# Reading a nanobody interface with riboflavin kinase

The target was riboflavin kinase: MSQTHYQNQFKDILGSGAWPGTLNVDLYGDNLSNYRGLRVLAGLEEGEGVEGAVPIRIQGFERSGRSFGGATAFKAEISRGGDDWVPCAILIPDLTRHTRTAEVISSSFLREALPCEDGDEVTIRLI

The starting binder was a 118-residue nanobody: EVQLVESGGGLVQPGGSLRLSCAASDYSLSTYVVGWYRQAPGKGREFVAAIDTDGNAGYADSVKGRFTISRDNSKNTVYLQMNSLRAEDTAVYYCAAAGEDDPWEVYWGQGTQVTVSS

This is the structural model for those sequences.
Amino acid sequence: MSQTHYQNQFKDILGSGAWPGTLNVDLYGDNLSNYRGLRVLAGLEEGEGVEGAVPIRIQGFERSGRSFGGATAFKAEISRGGDDWVPCAILIPDLTRHTRTAEVISSSFLREALPCEDGDEVTIRLI
Amino acid sequence: EVQLVESGGGLVQPGGSLRLSCAASDYSLSTYVVGWYRQAPGKGREFVAAIDTDGNAGYADSVKGRFTISRDNSKNTVYLQMNSLRAEDTAVYYCAAAGEDDPWEVYWGQGTQVTVSS
């Protein structure tokens, strides 16, 4: 039931349900600057946002005395390099402490679809 | 278990100011991202502001320039200074915290009423 609350919203963003879990991607250089701009669009930082990025609201919910928060999503694609791009979304929870790490969801299990392991480089682009 | 307690709400005229406080007694807020939300009658709960553990603060567009979130770790308290209040700011204001282990699970306070009446 509670997973359904997030999954229905993720389905609207991704076109199908999300794999249960996030891929966390550490960011550097220009990619970190762009991520900070997404945090601005999510209302978590002051500054300039990212031109063309479209924030999508994720609503929170409560389940069995536990409460789960909202977030802002941005549609994207992710690649291990080359031209093989996998659809995904970057999620920024309202109360995230991540300022240098993107949480990424996809309908695919990204560790197999890319493929990738911890420490591997990937590229993310907004769409 | 651990509770967040809001205070500082009340009745104020348009253009007035209030400072809300969010305190915890059973755990340190210094390791938590803390946010303020509000809920007007008949509406959903709306994000207002958040401050992270590094002191980065952000605000909803509707309150930018009027509200300021701040943190005093020595008092284990987060504040929301609300200036230039308007009737549309009338709501129950909630403090919320999420820690390092799971930023998706949120702990809420009981809420404090803010009423801006002309």

Residues are numbered sequentially along each chain, not by an antibody scheme.

The site combined helices, strands and loops. The binder's CDR2 lay beside the target's Arg39 and its loop from Gly43 to Glu46. CDR3 ran along the target's Arg66 to Gly69, while CDR1, CDR3 and the framework shared the target's stretch from Asp94 to Arg97. All structures and outcomes here were computational, with predictions rather than assays deciding each comparison.

## CDR3 and CDR2

Trial 1 changed the binder's Glu105 to Leu. The glutamate had rested against the target's Arg66 and Phe68, forming a salt bridge with the arginine. Predicted binding held steady against the starting design, which was retained. Leucine gave up the salt bridge but kept both packing contacts, suggesting that a nonpolar side chain could serve as well as a charged one here.

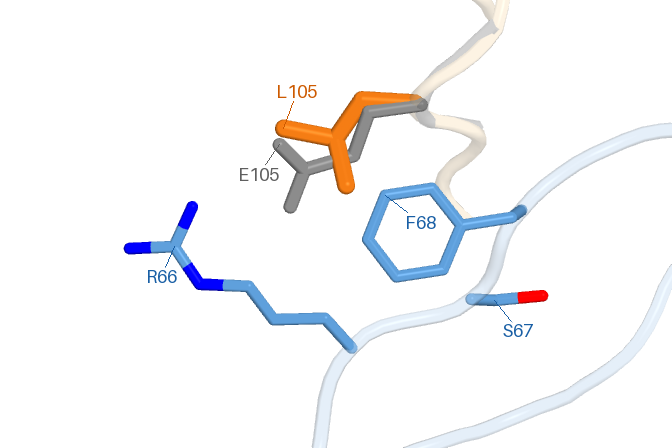
Glu105 to Leu beside the target's Arg66, Ser67 and Phe68, with the old side chain gray, the new one orange and the target's residues blue. The close-ups each come from a single predicted structure, whose polar contacts are dashed; some don't hold up in repeat predictions, and the text doesn't count them.

Trial 2 combined Ala57 to Pro with Val106 to Glu. Ala57 had grazed the target's Leu44, Glu45 and Glu46; Val106 had packed on the target's Leu95 and shared a backbone hydrogen bond with its Ser67. With these changes came far looser predicted binding, and both were dropped. The variant could not be placed reliably on the target. Proline may have distorted CDR2, or glutamate may have put a charge against the nonpolar leucine.

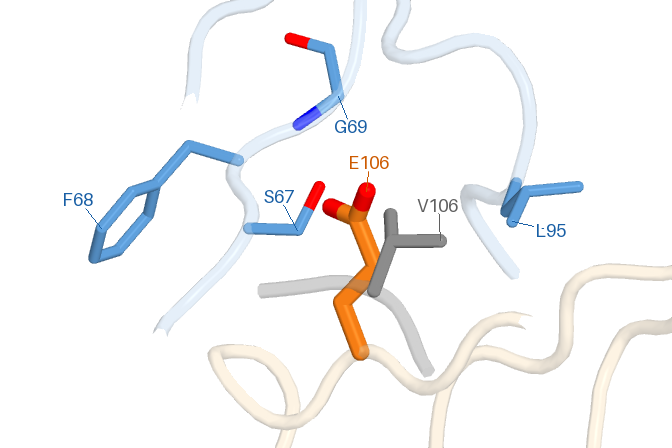
Val106 to Glu, laid onto the earlier design's pose, near the target's Ser67, Phe68 and Leu95.

Trial 3 changed the binder's Ala97 to Val and Ala98 to Ser. The first had only brushed the target's Leu95, while the second had packed against it. The nanobody was now expected to bind better, and this became the best design so far. Both new residues touched that leucine lightly, the binder's Glu100 stopped packing on the target's Arg97, and its Asp52 came near the like-charged target Glu45. These contacts did not explain the gain.

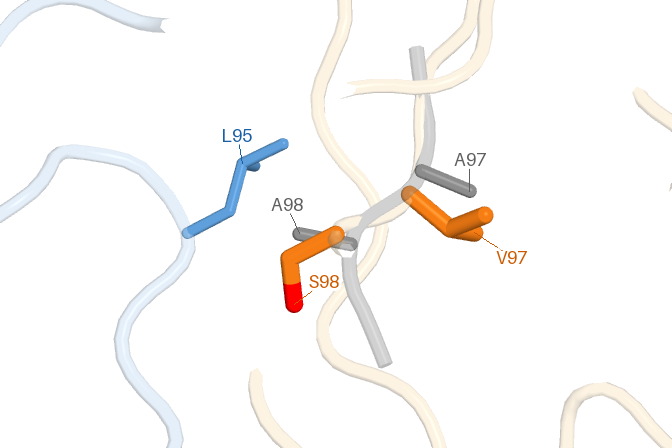
Ala97 to Val and Ala98 to Ser beside the target's Leu95.

## CDR2 and the neighboring loops

Trial 4 changed the binder's Ala57 to Arg. By now the alanine shared a backbone hydrogen bond with the target's Glu46. The variant looked like a better binder in the prediction, and the change was carried forward. Arginine kept that bond without adding a definite contact. Its positive charge may have suited the nearby target Glu45 and Glu46.

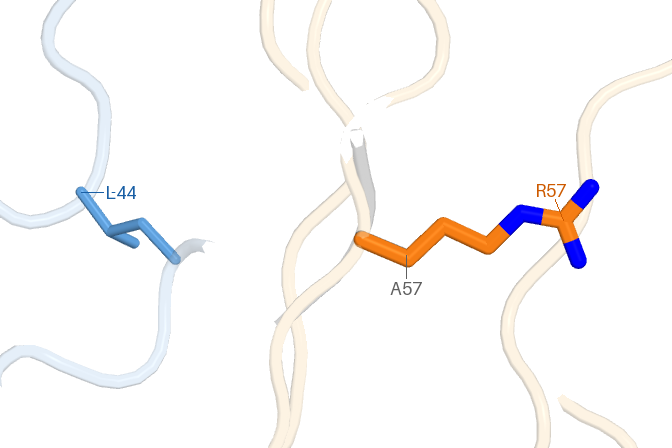
Ala57 to Arg beside the target's Leu44.

Trial 5 paired Arg57 to Leu with Asp102 to Ala. Arg57 had held the backbone bond to the target's Glu46, and Asp102 had skimmed the target's Arg66 and Phe68. Computed binding deteriorated versus the best design so far, so neither change stayed. Leucine preserved the backbone bond, Ala102 made no consistent contact, and the binder's Trp104 lost a hydrogen bond to the target's Glu103. Removing a positive charge near the acidic loop may have contributed, but the two changes could not be separated.

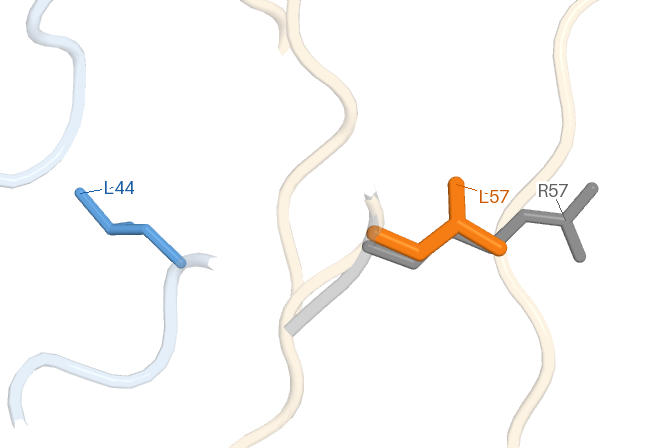
Arg57 to Leu beside the target's Leu44.

Trial 6 introduced Tyr32 to Met and Asp102 to Gly. The tyrosine had lightly touched the target's Arg97, and the aspartate its Arg66 and Phe68. Modelled binding remained steady, and the pair was not adopted. Methionine kept the light touch, while glycine had no lasting contact. The binder's Pro103 gained packing on the target's Leu95, but hydrogen bonds from Ser98 to that leucine's backbone and from Trp104 to the target's Glu103 disappeared. Gains and losses may have balanced.

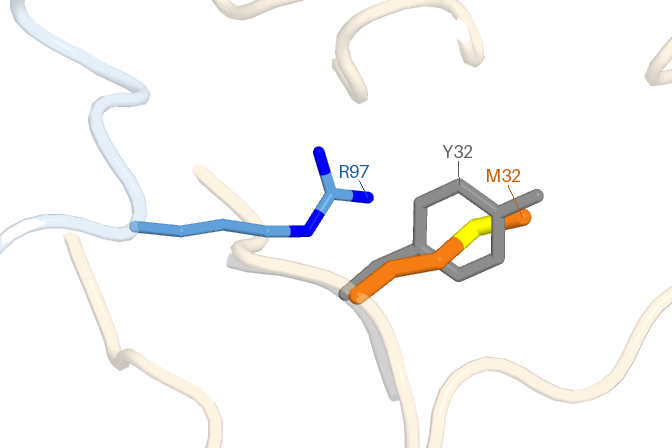
Tyr32 to Met beside the target's Arg97.

Trial 7 changed the binder's Tyr59 to Gly. Its ring had packed on the target's Glu46, and its backbone had hydrogen-bonded to that of the target's Gly43. The binder was predicted to hold the target better, making this the best design so far. Glycine kept the backbone bond, and the binder's Arg57 gained a salt bridge with Glu46. Removing the ring plausibly made room for that pairing. The gain came despite loss of the same Ser98 and Trp104 hydrogen bonds as in trial 6.

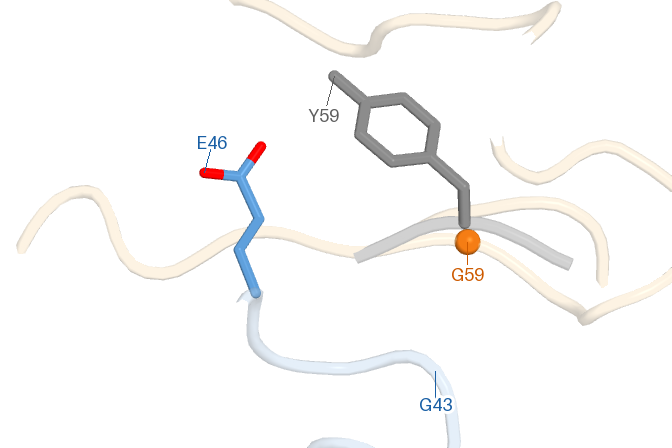
Tyr59 to Gly beside the target's Gly43 and Glu46.

Trial 8 changed the binder's Tyr32 to Leu and Val97 to Ala. These had made glancing contact with the target's Arg97 and Leu95, respectively. The variant looked neither better nor worse in the model and was set aside. Both light contacts persisted. This hinted that the valine from trial 3 was dispensable, although it was not reverted alone.

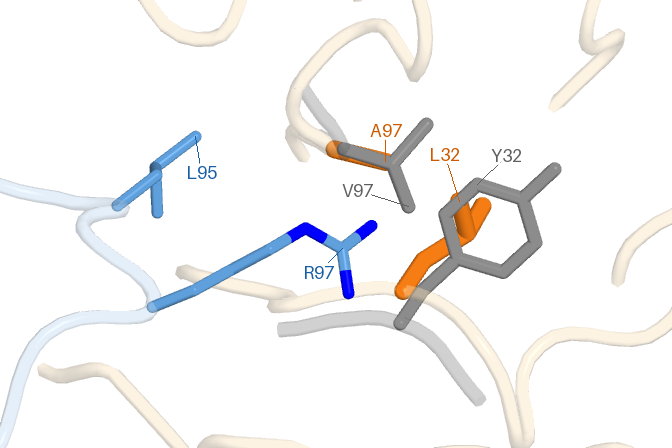
Tyr32 to Leu and Val97 to Ala near the target's Arg97 and Leu95.

Trial 9 combined Gly58 to Asp with Asp102 to Asn. Gly58 had lain lightly against the target's Gly43, Leu44 and Glu45, while Asp102 had grazed its Phe68. Predicted binding deteriorated sharply, and both changes were discarded. No dependable bound arrangement emerged. Since glycine at 102 had been tolerated in trial 6, Asp58 was the likelier cause: it added bulk and negative charge beside an acidic loop.

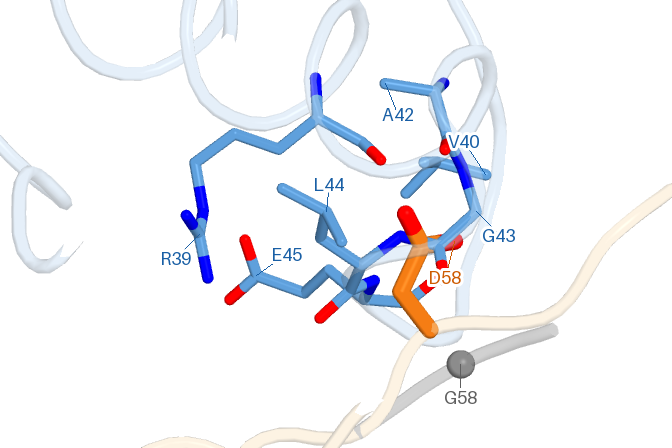
Gly58 to Asp, laid onto the earlier design's pose, near the target's Arg39, Gly43, Leu44 and Glu45.

## Around the target's Leu95

Trial 10 changed the binder's Arg57 to Lys and Ala96 to Lys. The arginine had made both a backbone bond and a salt bridge with the target's Glu46; the alanine had just reached its Leu95. The calculation gave much looser binding, and neither change was kept.

Lys57 retained only the backbone bond. Lys96 formed a salt bridge with the target's Asp94 and packed on Leu95, and the binder's Val106 gained packing on the target's Phe68. However, the framework's Tyr37 lost its hydrogen bond and packing with Asp94, and the framework's Arg45 lost a salt bridge with the target's Glu62. The long Lys96 may have displaced an established partner, though its effect was not isolated.

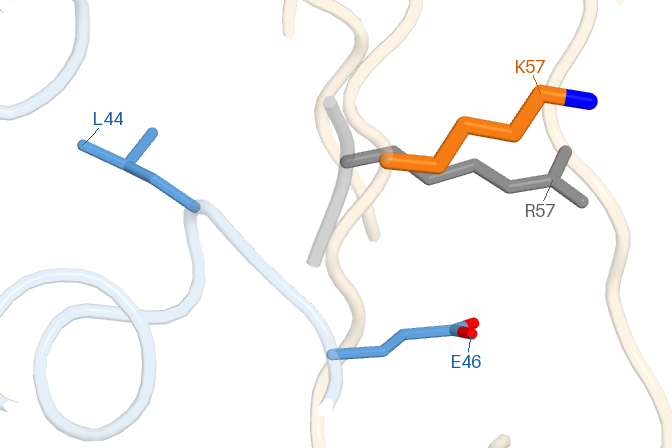
Arg57 to Lys beside the target's Leu44 and Glu46.

Trial 11 changed the binder's Val106 to Pro. Valine had packed on the target's Leu95 and bonded to the backbone of its Ser67. The variant was expected to bind no differently, so valine stayed. Proline, which has no backbone NH, lost the bond but kept the packing. New packing may have compensated: the binder's Pro103 met the target's Pro93 and Leu95, and its Glu100 met the target's Arg97.

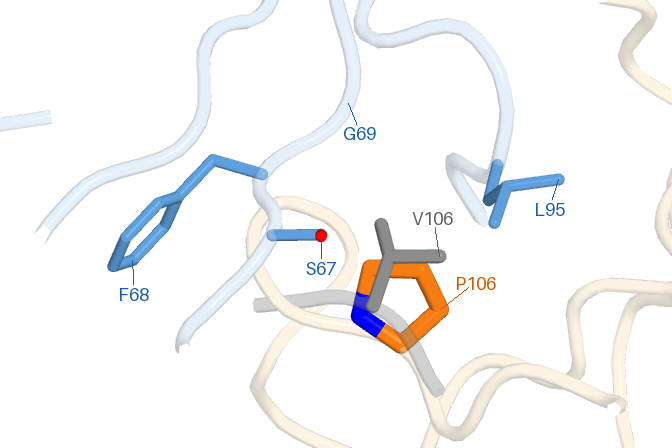
Val106 to Pro near the target's Ser67, Phe68 and Leu95.

Trial 12 combined Tyr32 to Leu with Val106 to Pro, replacing the residue that brushed the target's Arg97 and the one that engaged its Ser67 and Leu95. In the prediction this looked like neither a better nor a worse binder, and the best design so far stood. Leu32 touched lightly, while Pro106 again kept only the packing. The binder's Pro103 again packed on the target's Pro93 and Leu95, and its Trp108 gained a hydrogen bond to Ser67's backbone, perhaps offsetting the lost one.

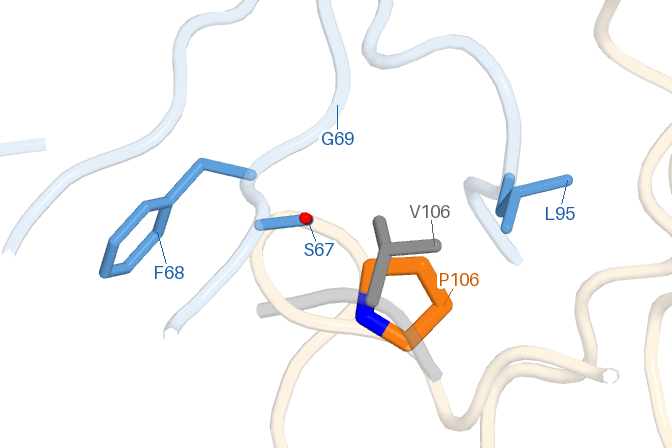
Val106 to Pro, in the variant with Tyr32 to Leu, near the target's Ser67 and Leu95.

Trial 13 changed the binder's Val33 to Tyr. Valine had nestled against the target's Leu95 and Arg97. Computed binding fell far below that of the best design so far, and the change was rejected. Tyrosine kept both contacts, added packing on the target's Thr96 and hydrogen-bonded to Arg97's backbone. Yet the binder's Arg45 lost its salt bridge with the target's Glu62. The larger ring may have shifted the whole nanobody, gaining local contacts at the expense of overall fit.

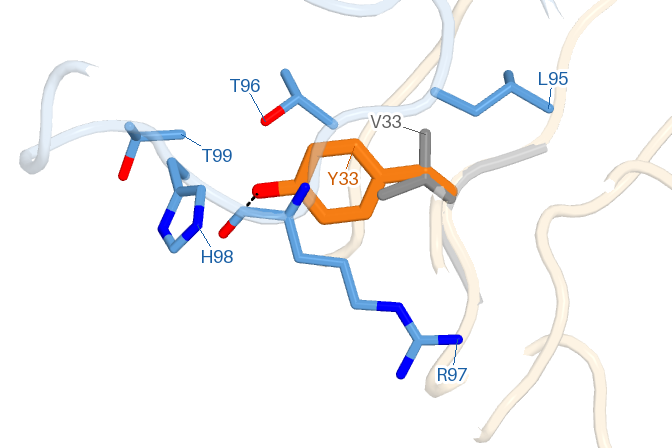
Val33 to Tyr beside the target's Leu95, Thr96 and Arg97.

## CDR1 and CDR2

Trial 14 changed the binder's Tyr32 to Gln, where the ring had only skimmed the target's Arg97. Predicted binding stayed level, and tyrosine was retained. Glutamine formed a hydrogen bond with that arginine, but such a bond may gain little if both partners can already bond to water.

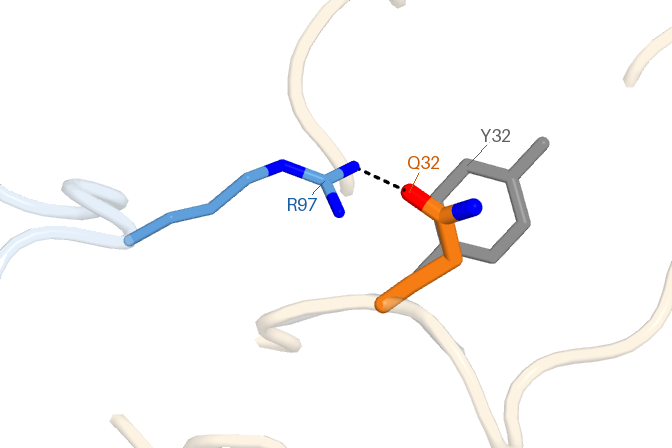
Tyr32 to Gln beside the target's Arg97.

Trial 15 paired Asn56 to Gln with Arg57 to Gly. Asn56 had packed on the target's Glu45, and Arg57 had held its Glu46 by a backbone bond and a salt bridge. The variant was modelled to bind about as well as before and was not adopted. Gln56 brushed the target's Leu44, Gly57 kept only the backbone bond, and the binder's Asp52 lost its salt bridge with the target's Arg39. The contacts did not explain why these losses were tolerated, but arginine at 57 was apparently not essential in this setting.

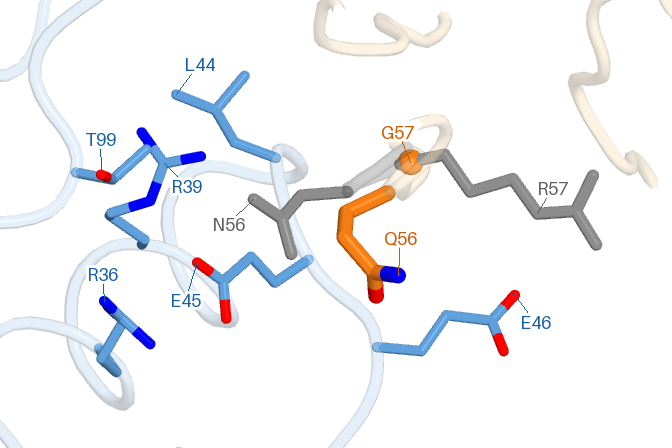
Asn56 to Gln and Arg57 to Gly near the target's Arg39, Leu44, Glu45 and Glu46.

## The whole interface

The best design overall came from trial 7 and carried Ala57 to Arg, Tyr59 to Gly, Ala97 to Val and Ala98 to Ser. It was predicted to bind far better than the start, with moderate confidence in its modelled interface.

Its sequence was: EVQLVESGGGLVQPGGSLRLSCAASDYSLSTYVVGWYRQAPGKGREFVAAIDTDGNRGGADSVKGRFTISRDNSKNTVYLQMNSLRAEDTAVYYCAVSGEDDPWEVYWGQGTQVTVSS

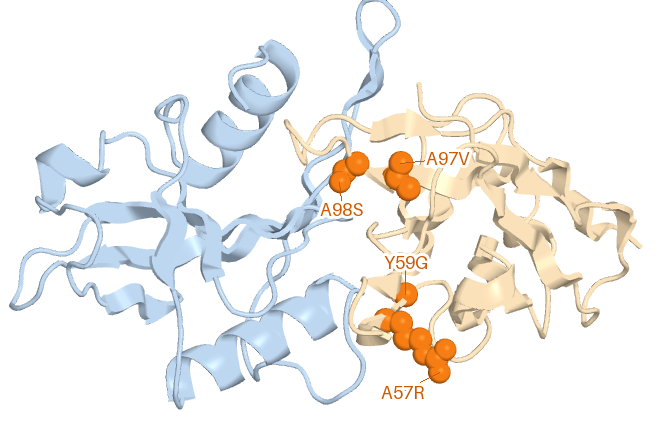
The final complex, with the target pale blue, the binder pale orange and the side chains that differ from the start as orange spheres.

Along the target's Gly43 to Glu46 loop, the predictions favored backbone bonds from binder positions 57 and 59, with glycine at 59 and a helpful but replaceable arginine at 57. Around the target's Leu95, they favored compact binder side chains: Val33, Ser98, and valine or proline at 106. Binder position 32 accepted varied chemistry, and 105 took glutamate or leucine.

Other anchors were never changed, so their importance was inferred from the models. The binder's aromatic Trp104 packed on the target's Tyr6, Ala71, Leu91 and Pro93. In the framework, Tyr37 hydrogen-bonded to the target's Asp94, Phe47 packed on its Gly43, Leu44 and Asp94, Arg45 paired with its Glu62, and Trp108 engaged its Ser67.

The predictions argued most directly against a large ring at binder position 33. Pro57, Asp58, Lys96 and Glu106 also warranted caution, though each appeared only alongside another change. Overall, the predictions favored a close backbone fit and intact framework contacts over extra contacts from longer side chains near the target's Leu95.